The target is a transcriptional regulator of the XRE family. The site is a largely helical surface with several glutamates and exposed loop backbone.

Target sequence: MEFETTIKERREAAGLTQAELAEAVGVTRQTILYVEKGEYNPSLELAWCIAREFDARIEDVFDLPETADDPM

The starting binder is an antibody Fv: VH: QVQLVQSGAEVKKPGASVKVSCKASGYTFTSHAMNWMRQAPGQGLEWMGWIALLDRAATYADKFQGRVTFTLDTSISTAYMELSRLRSDDTAVYYCARISGSVLQGSALGIWGQGTLVTVSS VL: DVVMTQSPLSLPVTLGQPASISCRSSQSLLYGAGRNFLHWYLQKPGQSPQLLIYEASNRFSGVPDRFSGSGSGTDFTLKISRVEAEDVGVYYCMQSLELPKTFGQGTKLEIK

Predicted complex (target, then binder):
């Protein structure tokens, strides 16, 4: 299951490198790369740290598909 | 306030190892990477690497690869730098540091520990 | 590795006179929305480095306005409009765009 995120858009609008964001939230650049692509499901702690760096709520940064939010 | 407090000075013989601690307070310890630098007496600053505390993954500058290890103990909010196979030219003040704050202040290292002198002599 | 070159390496200055320190990088530090990944530090005798200027031109909190930074890309300058006795120490530029983070050699500022 991939998440849609606005991380890349937000990071680029702020003029930040992936390495810079990685340092700010305590992960590797590679982790940021995979999260931006939606290929990595971040822990709640990581999602919270990233959202806080953009002064945003988790749900504003990470969009789950509607079907993913209703598992059976 | 955000604070980094390092362990005290150490005197070591060549071939030994040293482990420097850096205790963080005033922030969520794992929410930022920790950088390590050193400065030999009368010399400039040299970045040794960093550890991504949330990922528990370290990046080492090539010069130190194979001799330095960064670790952490989250229960006491403490990062460690261990340098092995010490030589006399490893005599230096070792610093931990992190970025100043949020993305608004970029990647400048604004929060530094007080430094730990490690003396390597026979 | 990005090489950071400072000049001068020794800077004797008369109290109350201006001072200027140059920092050059081996590659551009300009990225994104016009940000320069170049920072200035002062290390006073016996102390840890302290941040003065971040991203080429922004004074860090608590830094007096006699300190200013300018430049872009590969050429950067730190200026002190009127040197005070408390400004003695070694000034470093650092780049944070590429790993490893790298520092200039340092400029030792002394009062004549």
């Amino acid at each position: 299951m991939e998440f849609e995120t606005t991380i890349k858009e937000r990071r680029e609008a702020a003029g930040l490198t992936q390495a810079e964001l990685a340092e700010a939230v305590g992960v590797t650049r590679q982790t940021i790369l995979y999260v931006e692509k939606g290929e990595y499901n971040p822990s709640l702690e990581l999602a919270w740290c990233i959202a806080r760096e953009f002064d945003a709520r988790i749900e504003d940064v990470f969009d789950l598909p509607e079907t993913a939010d209703d598992p059976m | 306030q955000v604070q980094l407090v390092q362990s005290g000075a150490e005197v070591k013989k060549p071939g030994a190892s040293v482990k420097v601690s850096c205790k963080a307070s005033g922030y969520t310890f794992t929410s930022h990477a920790m950088n390590w630098m050193r400065q030999a007496p009368g010399q400039g600053l040299e970045w040794m690497g960093w550890i991504a505390l949330l990922d528990r993954a370290a990046t080492y500058a090539d010069k130190f690869q194979g001799r330095v290890t960064f670790t952490l103990d989250t229960s006491i909010s403490t990062a460690y730098m261990e340098l092995s196979r010490l030589r006399s030219d490893d005599t230096a003040v070792y610093y931990c540091a992190r970025i100043s704050g949020s993305v608004l202040q970029g990647s400048a290292l604004g929060i530094w520990g007080q430094g730990t002198l490690v003396t390597v002599s026979s | 590795d990005v090489v950071m070159t400072q000049s001068p390496l020794s800077l004797p200055v008369t109290l109350g006179q201006p001072a200027s320190i140059s920092c050059r990088s081996s590659q551009s530090l300009l990225y994104g929305a016009g940000r320069n990944f170049l920072h200035w530090y002062l290390q006073k005798p016996g102390q840890s480095p302290q941040l003065l200027i971040y991203e080429a031109s922004n004074r860090f909190s608590g830094v007096p306005d006699r300190f200013s930074g300018s430049g872009s890309g590969t050429d950067f300058t730190l200026k002190i409009s009127r040197v005070e006795a408390e400004d003695v120490g070694v000034y470093y530029c650092m780049q944070s765009l590429e790993l490893p983070k790298t520092f200039g050699q340092g400029t030792k500022l002394e009062i004549k």

Heavy- and light-chain residues carry the prefixes H: and L:, target residues carry none, and numbering is sequential along each chain. All structures and binding outcomes described here come from computation, not experiment. Each candidate is built on the incumbent, the best design so far, and judged against it.

The first candidate is H:F29E/H:S31G, in CDR-H1. H:F29 has no lasting contact, while H:S31 grazes A24, V25, G26 and C49. It scores above the start and becomes the incumbent. H:E29 forms a salt bridge with R52, a plausible source of the gain, though glycine may also help the loop settle.

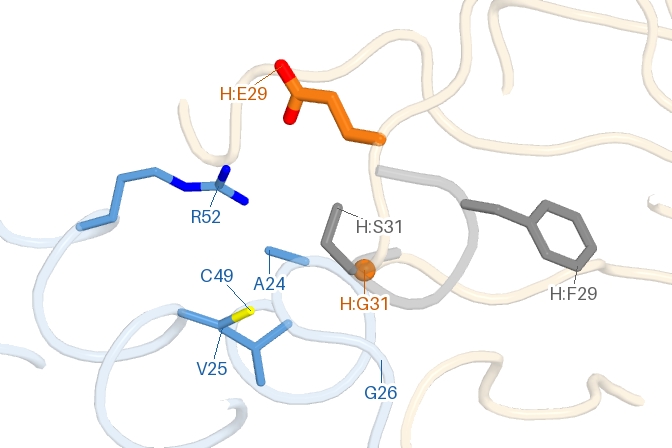
H:F29E/H:S31G near A24, G26 and R52, with old side chains gray, new ones orange and target residues blue. Here and below, any dashes link polar atoms that lie close in one sampled model; the text goes by what most predictions agree on, which may be fewer bonds.

H:G31Q/H:W50V replaces that glycine, lightly touching A24 to G26, and a CDR-H2 tryptophan resting against E23. The pair comes out behind in the prediction. Glutamine gains contact with V25, G26 and C49, but valine fails to reach E23. The lost aromatic surface, the lost glycine flexibility or both may be responsible.

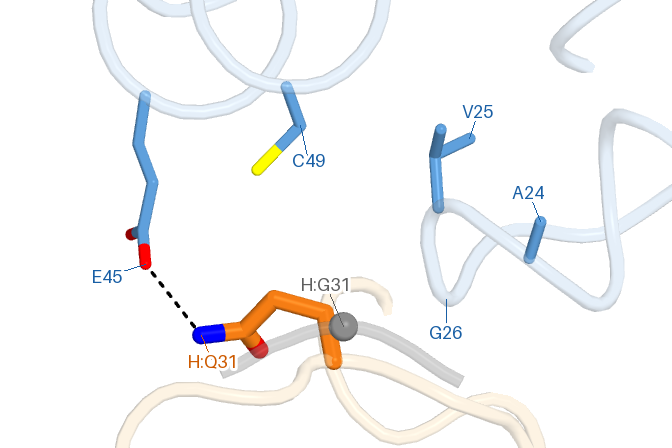
H:G31Q beside V25, G26 and C49.

In H:T30P/H:H32Y, the outgoing threonine lies against E45 and the histidine shares a backbone hydrogen bond with A24. These replacements are expected to enhance affinity and are kept. Proline nestles against E45, W48 and C49 while its backbone bonds to R52; tyrosine keeps the A24 bond and adds packing. A closer fit and a stiffer loop may both contribute.

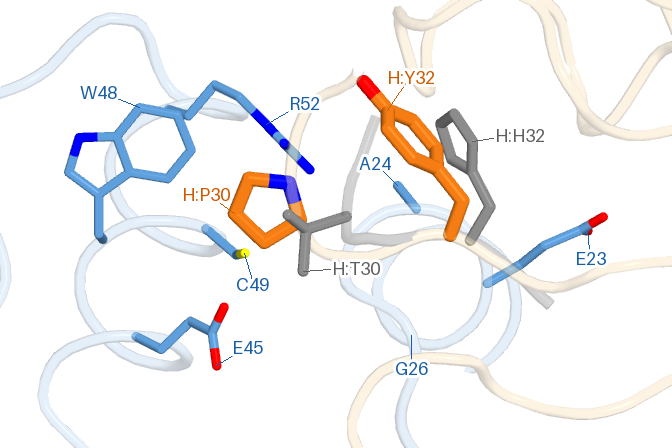
H:T30P/H:H32Y with A24, E45, W48, C49 and R52.

H:G31R/H:A57R puts arginines where glycine skims A24 to G26 and C49, and where a CDR-H2 alanine skims T28. It scores far below the incumbent. No reliable bound arrangement emerges, so crowding by the long side chains remains conjecture.

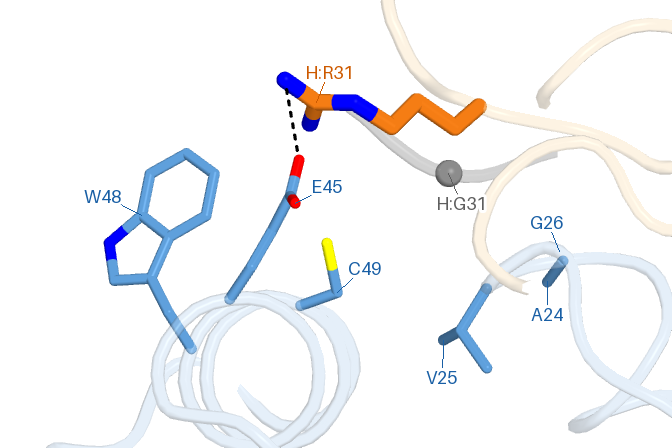
H:G31R near V25, E45, W48 and C49.

Next is H:P30M/H:G31I/H:S107N/L:R35Y. Besides the nestled proline and neighboring glycine, it replaces a CDR-H3 serine bonded to E23 and a CDR-L1 arginine engaging E20 and the G15 backbone. Predicted affinity falls sharply. Asparagine contacts E20 and E23, and tyrosine A14 and G15, but methionine loses the proline's contacts and isoleucine adds little. Those losses, with the broken salt bridges to R52 and E20, probably outweigh the gains.

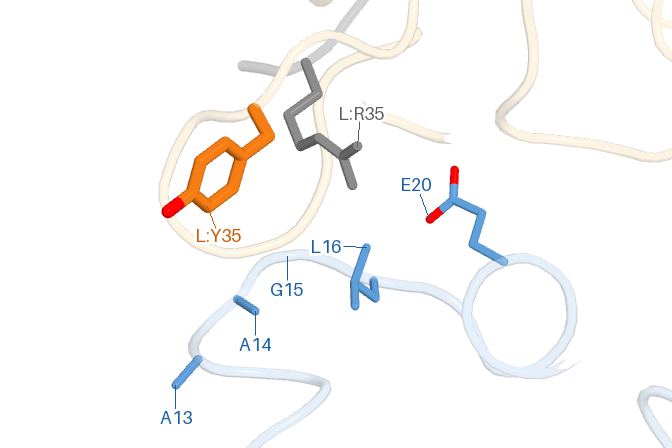
L:R35Y beside A14, G15 and E20.

H:S107E/L:Y31H/L:R35N changes the same serine and arginine, plus a CDR-L1 tyrosine lying against T17. This candidate scores below the incumbent. Histidine still meets T17 and asparagine bonds to the A14 and G15 backbone, but glutamate finds no partner and the E20 salt bridge disappears. A more negative binder probably suits this acidic patch less well.

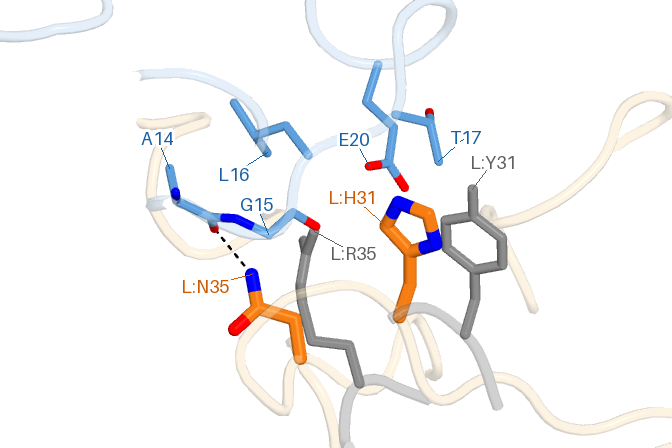
L:Y31H/L:R35N with A14, G15, T17 and E20.

H:S107N/L:A33G exchanges the serine bonded to E23 and a CDR-L1 alanine with no persistent contact. The prediction is essentially unchanged, and the incumbent stays. Asparagine leans on E20 instead and glycine brushes G15, apparently an even trade.

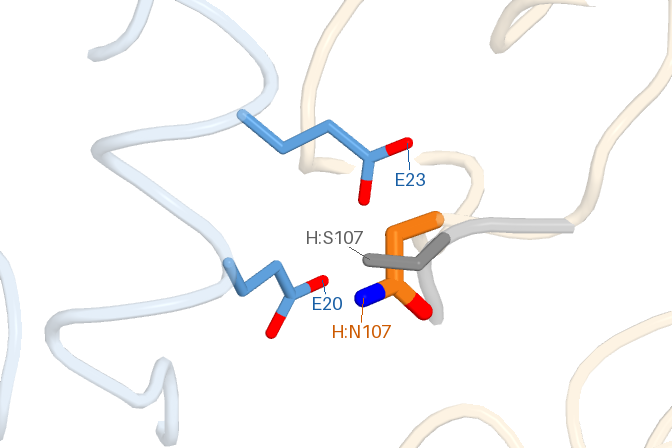
H:S107N near E20 and E23.

H:I99R/H:S100G/H:S107N/L:Y31N alters CDR-H3 and CDR-L1. Beforehand, H:I99 rests against E23 and A24, H:S100 has no regular partner, H:S107 bonds to E23 and L:Y31 meets T17. The candidate comes out ahead in the prediction and takes over. H:R99 forms a salt bridge with E53 and bonds to the A24 backbone; L:N31 bonds to E20 and the G15 backbone, and H:N107 to E23 and the E20 backbone. Hydrogen-bond donors seem to suit this oxygen-rich surface, though no replacement can be credited alone.

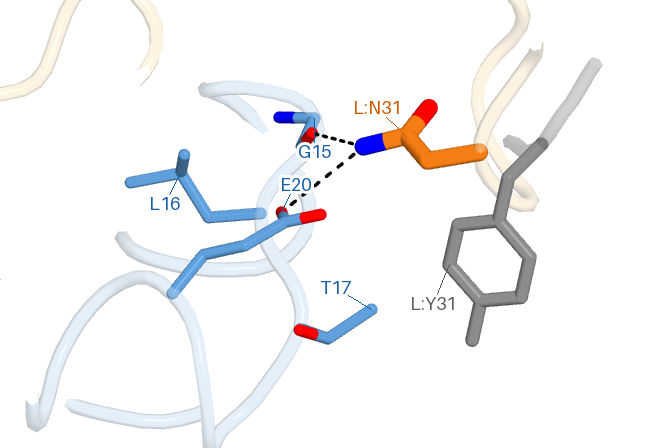
L:Y31N beside G15, T17 and E20.

H:A52V/H:D55H/H:R99T/L:F37K replaces that arginine, an alanine against G26 and V27, an aspartate bonded to G26, T28 and T31, and a phenylalanine against E20. It is expected to reduce affinity greatly. The binder cannot be placed with confidence, so contacts offer no explanation.

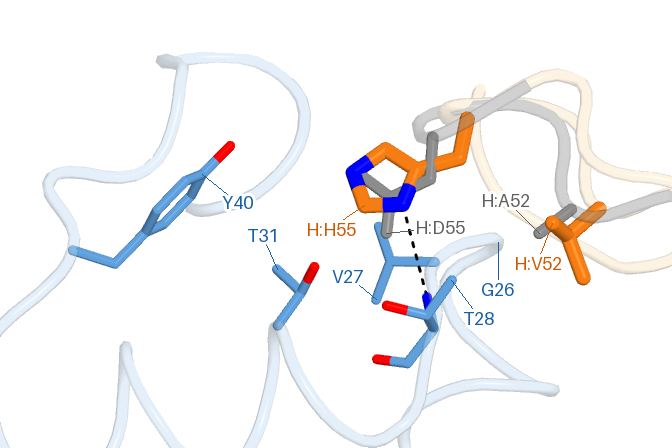
H:A52V/H:D55H with G26, V27, T28 and T31.

H:E29F/H:R99I/H:N107S restores starting residues at positions now engaging W48 and R52, A24 and E53, and E20 and E23, respectively. The result falls far behind in the prediction. Isoleucine returns to E23 and A24 and serine bonds to E20, but the R52 and E53 salt bridges vanish and H:P30 loses its packing. Loosening along this helix is the likely cost.

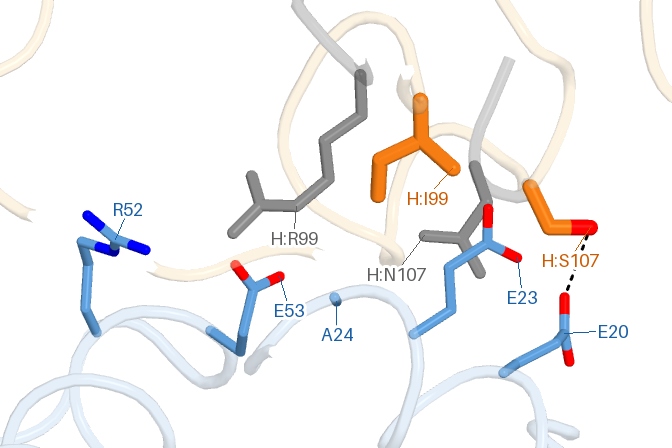
H:R99I/H:N107S near E20, E23, A24 and E53.

Within CDR-H2, H:W50H/H:L54R replaces the tryptophan against E23 and a leucine that touches E45 and L46 and shares a backbone bond with G26. The pair scores far below the incumbent. Yet histidine still meets E23, and arginine adds a salt bridge to E45 and a bond to the V25 backbone. Although H:P30 slips off E45, the contacts hardly explain the drop; burying charge in place of nonpolar surface may be costly.

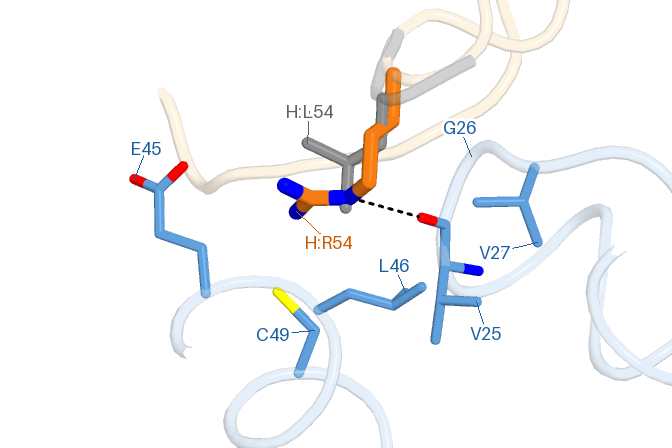
H:L54R among V25, G26, V27, E45 and L46.

H:N35E/H:R99H changes a CDR-H1 asparagine currently without a firm contact, and the arginine engaging A24 and E53. A large reduction in affinity is expected. Glutamate sits near the like-charged E23, while histidine touches A24 but loses the salt bridge. Both changes plausibly worsen the charge match.

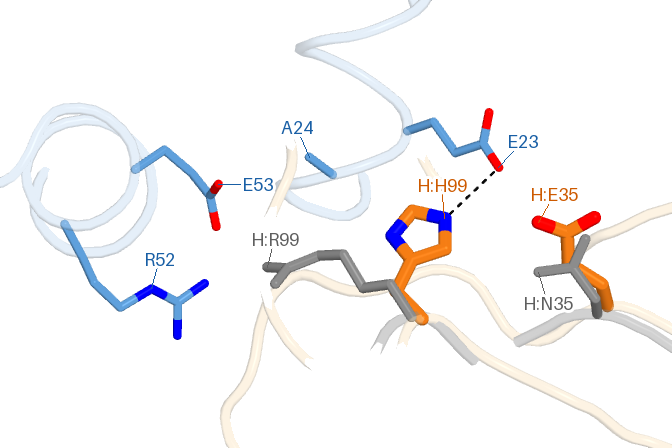
H:N35E/H:R99H with E23, A24 and E53.

H:L54F/H:R99K enlarges the leucine beside E45 and L46 and substitutes lysine for the arginine paired with E53. In the prediction, it comes out far behind. Phenylalanine extends its contacts to V27 and C49, and lysine keeps the salt bridge but loses the A24 backbone bond. Charge alone may not substitute for arginine, or the ring may fit poorly despite its contacts.

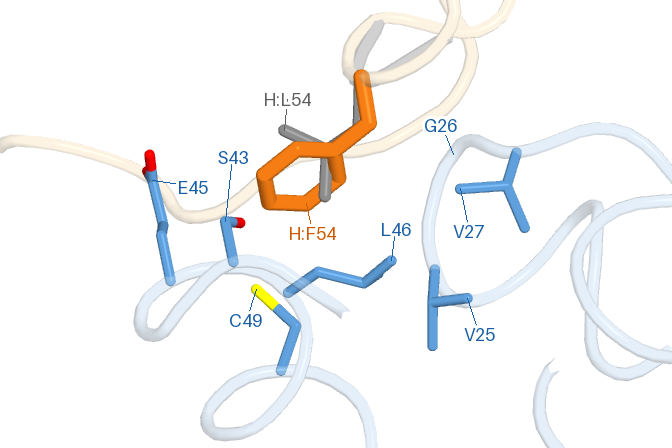
H:L54F among V27, E45, L46 and C49.

In H:G101S/H:N107S/L:A33G, the outgoing CDR-H3 glycine has no stable partner, the asparagine engages E20, E23 and A24, and the alanine now rests against G15. This candidate scores above the incumbent and succeeds it. The H:S101 backbone bonds to R52, while H:S107 only grazes E23 and L:G33 only grazes G15. The new bond or a more relaxed loop may compensate for the contacts surrendered.

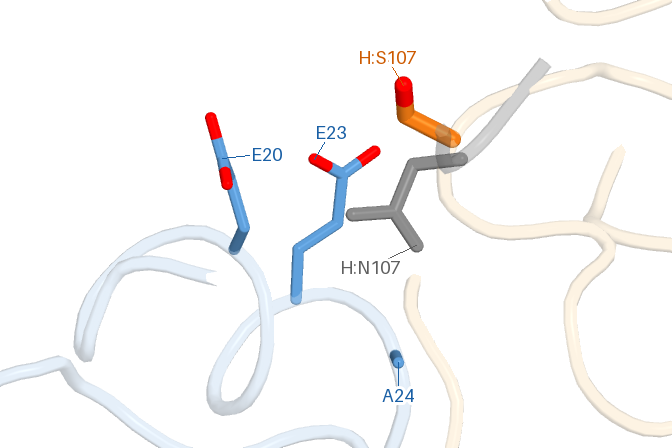
H:N107S near E20, E23 and A24.

H:S107Y/L:G33N enlarges those two small residues at the edges of E23 and G15. It is expected to reduce affinity substantially. Tyrosine reaches L16, A24 and E53, and asparagine bonds to the G15 backbone, but L:N31 loses its bonds to G15 and E20. That disruption may outweigh the additions, even though L:R35 regains its E20 salt bridge.

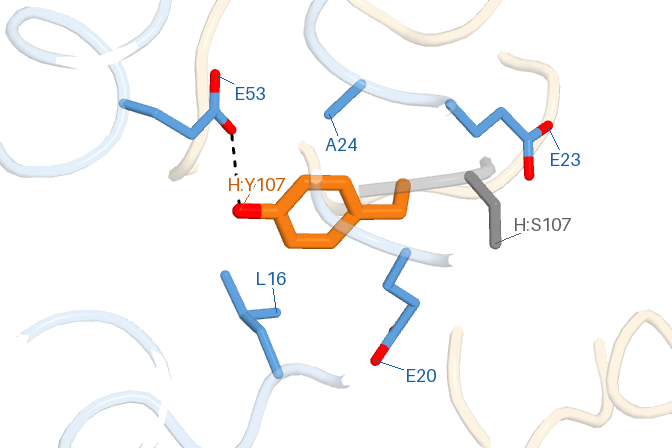
H:S107Y with L16, A24 and E53.

The best design overall scores far above the start and carries H:F29E/H:T30P/H:S31G/H:H32Y/H:I99R/H:S100G/H:G101S/L:Y31N/L:A33G, with H:S107 back to its starting identity. Its interface is modelled with confidence.

Final sequence: VH: QVQLVQSGAEVKKPGASVKVSCKASGYTEPGYAMNWMRQAPGQGLEWMGWIALLDRAATYADKFQGRVTFTLDTSISTAYMELSRLRSDDTAVYYCARRGSSVLQGSALGIWGQGTLVTVSS VL: DVVMTQSPLSLPVTLGQPASISCRSSQSLLNGGGRNFLHWYLQKPGQSPQLLIYEASNRFSGVPDRFSGSGSGTDFTLKISRVEAEDVGVYYCMQSLELPKTFGQGTKLEIK

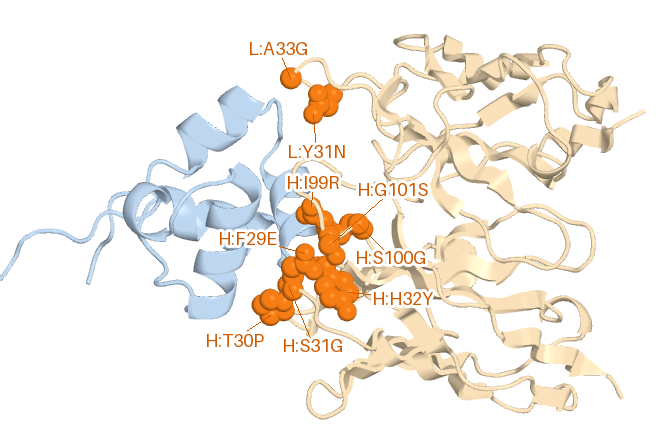
The final complex, with the target pale blue, the binder pale orange and side chains that differ from the start as orange spheres.

The predictions favor a binder that answers this target's charges locally: glutamate at H:29 for R52, arginine at H:99 for E53 and the A24 backbone, and lysine at L:101 for E23. They favor proline at H:30 against E45, W48 and C49, leucine at H:54 against E45 and L46, and the aromatic rings of H:W50 and L:F37 against E23 and E20. Polar side chains meet the loops and their flanks, with H:D55 at T28 and T31, and L:N31 and L:R35 around A14, G15 and E20, while the H:S101 backbone holds R52.

Because replacements always come in groups, preferences at single positions remain inferences. With that caution, the predictions argue against bulk at H:31, acidic residues near E20 and E23, tyrosine at H:107, and giving up H:R99 or H:L54. Extra contacts alone do not reliably improve predicted affinity, particularly when they displace existing hydrogen bonds.